The starting design was a 73-residue minibinder that sat against its target, a histidine phosphatase family protein, by way of its first and fourth helices and both ends of its chain. Every structure and outcome described here was computed, and none came from a laboratory measurement.

Target sequence: MTPTRFFLIRHAIVEPSARVVMYGDMDVAICSLAMAQESAAYAWLAARLPPGARWFHSPLSRTRATAEAIFAAGYGPAEPEVEPRFAEQHLGQWQGVTHEEMTRLLTEPAHPFWPHSAFERPPGGESLQDVIGRVGPALEEMAERLEGMDVVVVAHGGSIRAAVAHAMGLDPHQAFQLSVKNLSLTRLERHGAHWRVGSVNEEPPPGAAA

Starting binder sequence: SSNPRYVRWVTRKLKERHPGIDASKFDDLLDQLDAGDDADDVLAKLKDVMGGAGISPKQLQEEIVDIFAAEVF

The binder's opening loop and Y6 of helix 1 met the target helix bearing E100 and T103, while its W9 lay against the target loop from F113 to P115. On helix 4, binder D66 formed a salt bridge with target R19. The backbone near the binder's C terminus hydrogen-bonded to target R10, and the last residue, F73, rested among target M22, L91 and H116.

The first variant, K to N at position 13 with F to L at position 73, was about as good a predicted binder as the start. The leucine kept target M22 and traded L91 and H116 for Y23, while position 13 gave up only a glancing contact with target F113. The start remained the current lead.

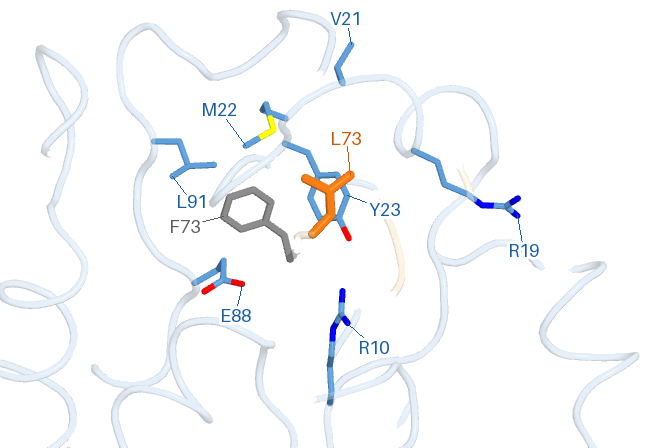
F to L at position 73, with the old side chain gray, the new one orange, and target residues including M22, Y23 and L91 blue. Dashes in these pictures mark polar contacts in a single prediction; the text goes by what most predictions agree on, which may be fewer bonds.

Y to L at position 6 with E to D at position 71 gave a poorer predicted binder. Binder Y6 had lain against target E100 and T103, and E71 against target K181. The variant could not be placed reliably, so its contacts offered no explanation.

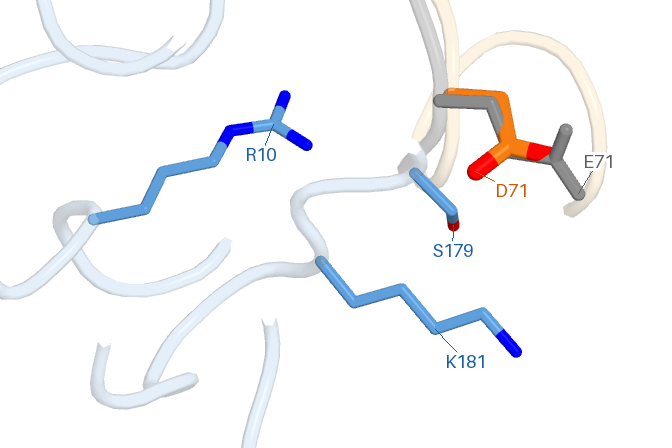
E to D at position 71, with target R10, S179 and K181.

A to R at position 70 with F to Q at position 73 produced a far better predicted binder. The arginine reached target I13. The glutamine lay against target M22 and Y23 and hydrogen-bonded to H99 and the backbone of V21 and Y23. Its amide plausibly satisfied polar groups that a phenyl ring could not, though neither replacement was tested alone. This variant became the current lead.

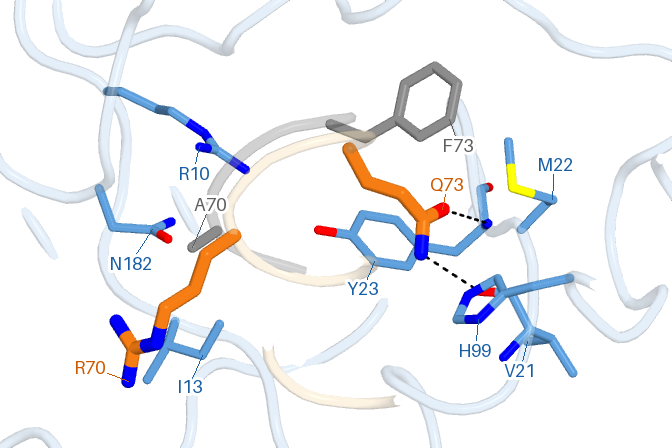
F to Q at position 73 and A to R at position 70, with target I13, V21, Y23 and H99.

With W to F at position 9 and V to N at position 65, the design was a better predicted binder, and both were kept. The smaller ring held target W114 and P115 and also met F113. The asparagine retained target R19 but left V20, and binder D66 regained its salt bridge to R19. Either helix could have supplied the gain.

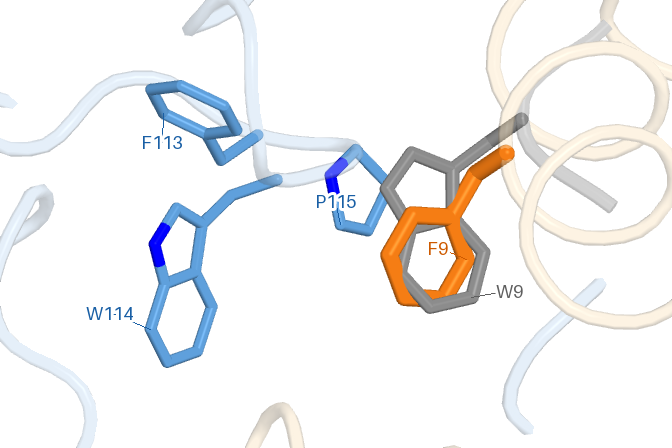
W to F at position 9, with target F113, W114 and P115.

A to L at position 69 and R to Y at position 70 made a far poorer predicted binder. The leucine added contacts with target I13 and Y23, but the tyrosine only grazed the surface and lacked the backbone hydrogen bond to target R10. Binder N65 and D66 both lost target R19, suggesting that helix 4 had been unsettled.

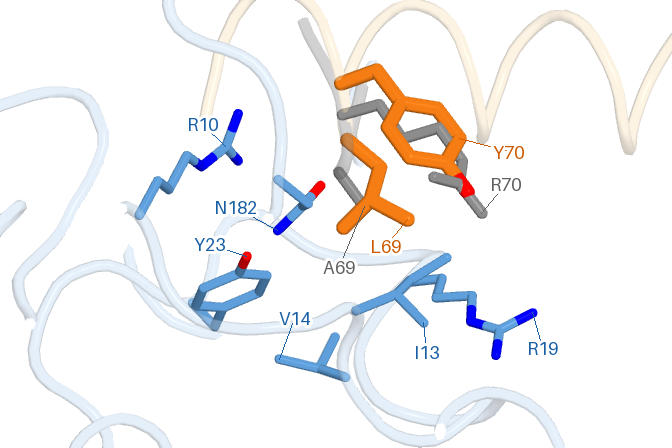
A to L at position 69 and R to Y at position 70, with target R10, I13, R19 and Y23.

Pairing R to W at position 5 with A to L at position 69 also yielded a far poorer predicted binder. The tryptophan reached target W114 and P115 but lost the arginine's hydrogen bond to the target E108 backbone. Binder N65 and D66 again parted from target R19, hinting that the leucine crowded that site.

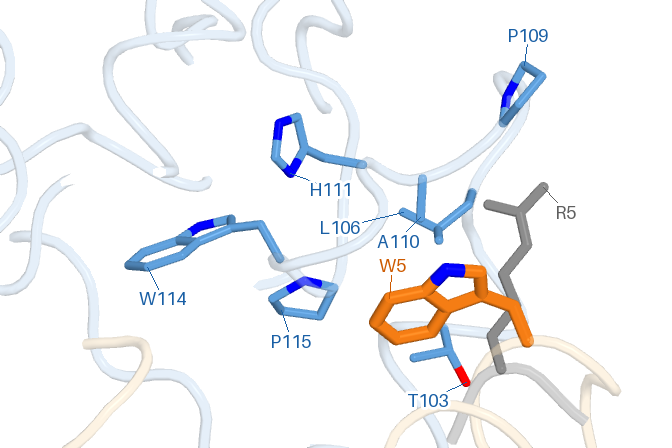
R to W at position 5, with target L106, A110, W114 and P115.

The variant carrying Y to R at position 6 and V to N at position 72 was a far poorer predicted binder. The arginine kept target E100 and T103 but missed H99, which the tyrosine touched in the current lead. The asparagine stayed against target W114, where a polar amide probably suited the ring less well than valine had.

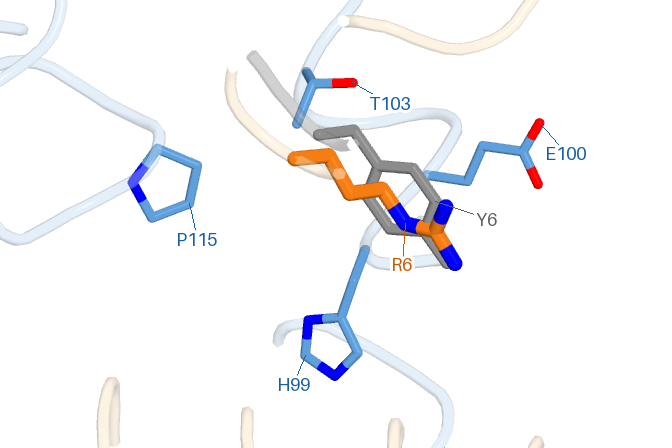
Y to R at position 6, with target H99, E100 and T103.

R to A at position 5 with Q to N at position 73 gave a better predicted binder, which became the current lead. The alanine surrendered most of the arginine's contacts along the target loop from L106 to A110. The shorter amide kept hydrogen bonds to the backbone of target V21 and Y23, though the residue lost those to G24 and R10. Binder N65 and V72 picked up target V20 and P115, respectively, but the contacts did not clearly explain the gain.

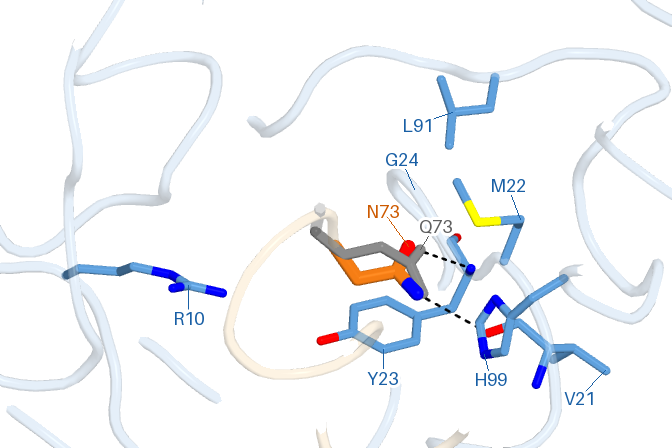
Q to N at position 73, with target V21, M22, Y23 and G24.

Y to H at position 6 and N to R at position 65 left the design a poorer predicted binder. The histidine kept target T103 but lost H99 and E100. The arginine still touched target R19 and V20, possibly at the cost of bringing like charges together.

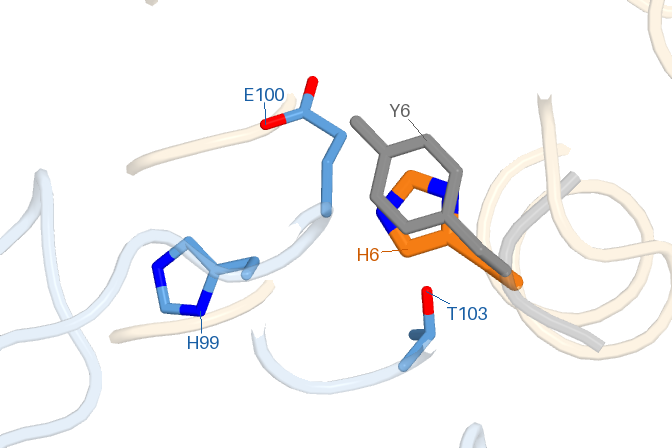
Y to H at position 6, with target H99, E100 and T103.

After F to D at position 9 and R to V at position 70, the result was a far poorer predicted binder. The aspartate abandoned target W114 and P115, a largely nonpolar patch presumably ill suited to a carboxylate. The valine kept the backbone bond to target R10 but exchanged I13 for K181.

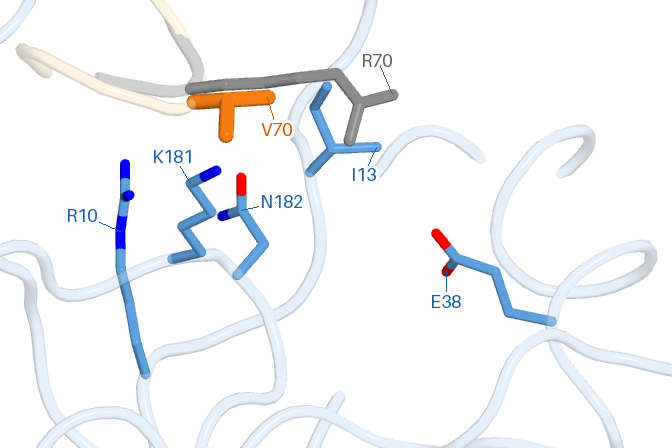
R to V at position 70, with target R10, I13 and K181.

D to Y at position 66 with F to L at position 68 made a poorer predicted binder. The tyrosine touched target I13 in place of the salt bridge to R19, and the leucine retained target H99 without reaching P115. Binder R70 left target I13 and paired with E203, which apparently did not offset the losses.

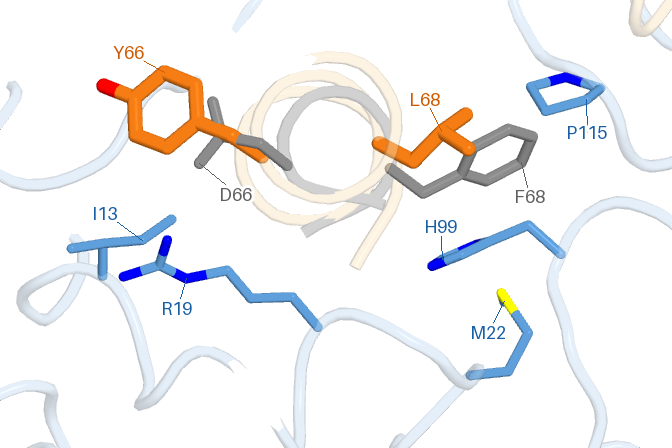
F to L at position 68 and D to Y at position 66, with target I13, R19, H99 and P115.

Combining F to I at position 9 with R to F at position 70 gave a far poorer predicted binder. The isoleucine still met target W114 and P115, and the new phenylalanine kept target R10 and I13 while leaning on R19. Such similar contacts left the large decline unexplained.

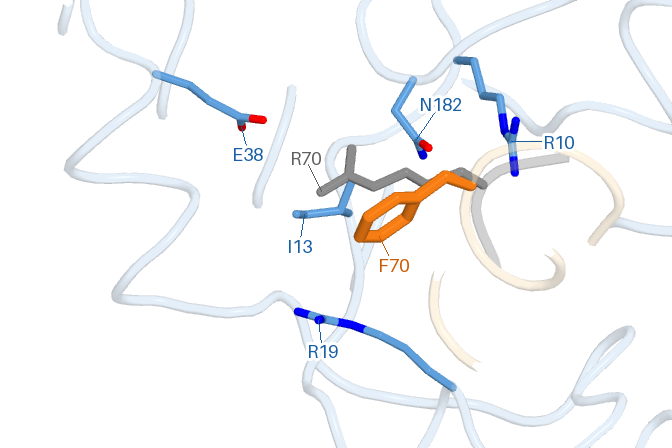
R to F at position 70, with target R10, I13 and R19.

The variant with N to E at position 3 and Y to K at position 6 was a poorer predicted binder. The lysine formed a salt bridge with target E100 but lost H99. Meanwhile, the hydrogen bonds from the binder's first three residues to target R104, E100 and T103 disappeared, perhaps outweighing the new charge pair.

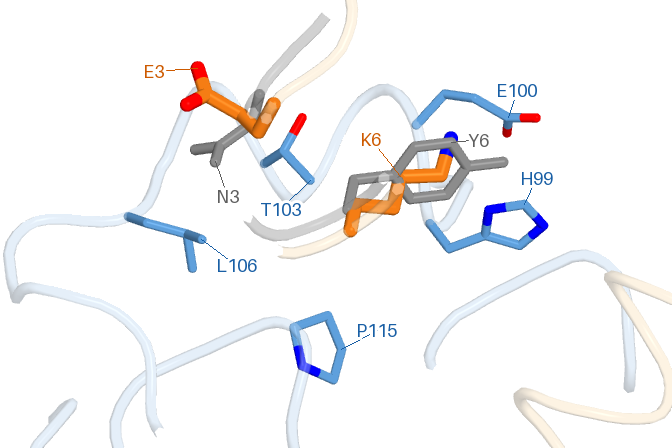
Y to K at position 6 and N to E at position 3, with target H99, E100 and T103.

Y to L at position 6, this time with R to F at position 12, resulted in a poorer predicted binder. The leucine reached only target T103. The phenylalanine found no lasting partner, whereas the arginine had hydrogen-bonded to the backbone of target P112.

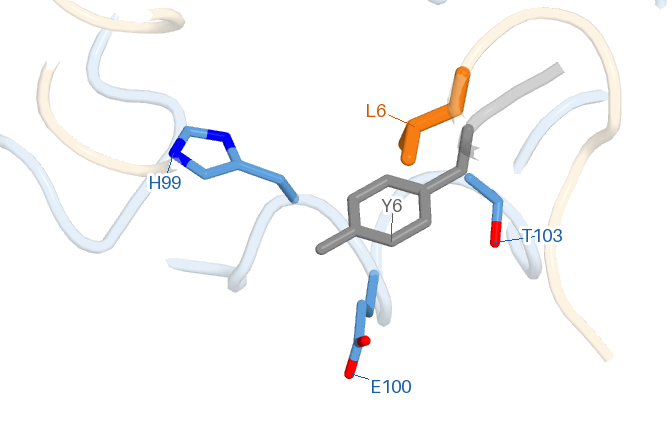
Y to L at position 6, with target H99, E100 and T103.

Y to W at position 6 and A to W at position 69 produced a far poorer predicted binder. Binder W6 kept target E100 and T103 but not H99. Binder W69 added target I13 while N65 lost target R19, consistent with limited room at position 69.

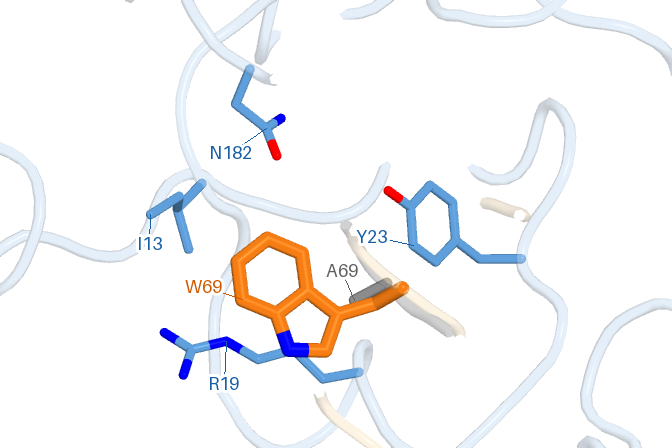
A to W at position 69, with target I13, R19 and Y23.

With N to H at position 3 and N to K at position 65, the design was a poorer predicted binder. The histidine touched target T103 without the former hydrogen bond to its backbone. The lysine kept target V20 but left R19, possibly through charge repulsion.

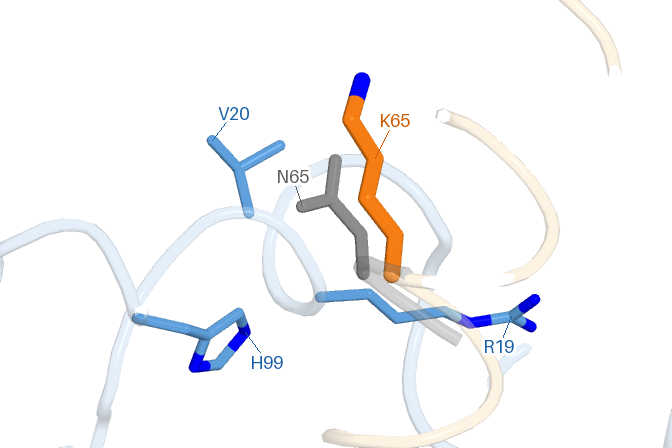
N to K at position 65, with target R19, V20 and H99.

The best design overall carried A5, F9, N65, R70 and N73, and was a far better predicted binder than the start, with a confidently modelled interface.

Final binder sequence: SSNPAYVRFVTRKLKERHPGIDASKFDDLLDQLDAGDDADDVLAKLKDVMGGAGISPKQLQEEINDIFAREVN

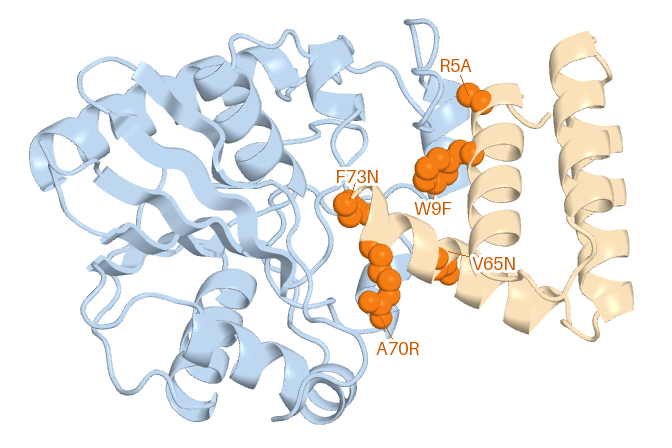
The final complex, with the target pale blue, the binder pale orange, and side chains that differ from the start as orange spheres.

Against this target, the predictions favored an amide at binder position 73 to meet the backbone of target V21 and Y23, and arginine at position 70 beside target I13. Helix 4 did best with backbone bonds to target R10, with N65, D66 and a small A69 around target R19, and with nonpolar F68 and V72 near target P115. At the binder's other end, the favored residues were N3 bonding to target T103, Y6 spanning target H99, E100 and T103, and F9 on target W114 and P115, while position 5 needed no long side chain. Because replacements came in pairs, each preference remained an inference. The predictions argued against bulk at position 69, hydrophobic or aromatic substitutes for R70, positive charge at position 65, loss of the ring at position 9, and every tested alternative to Y6.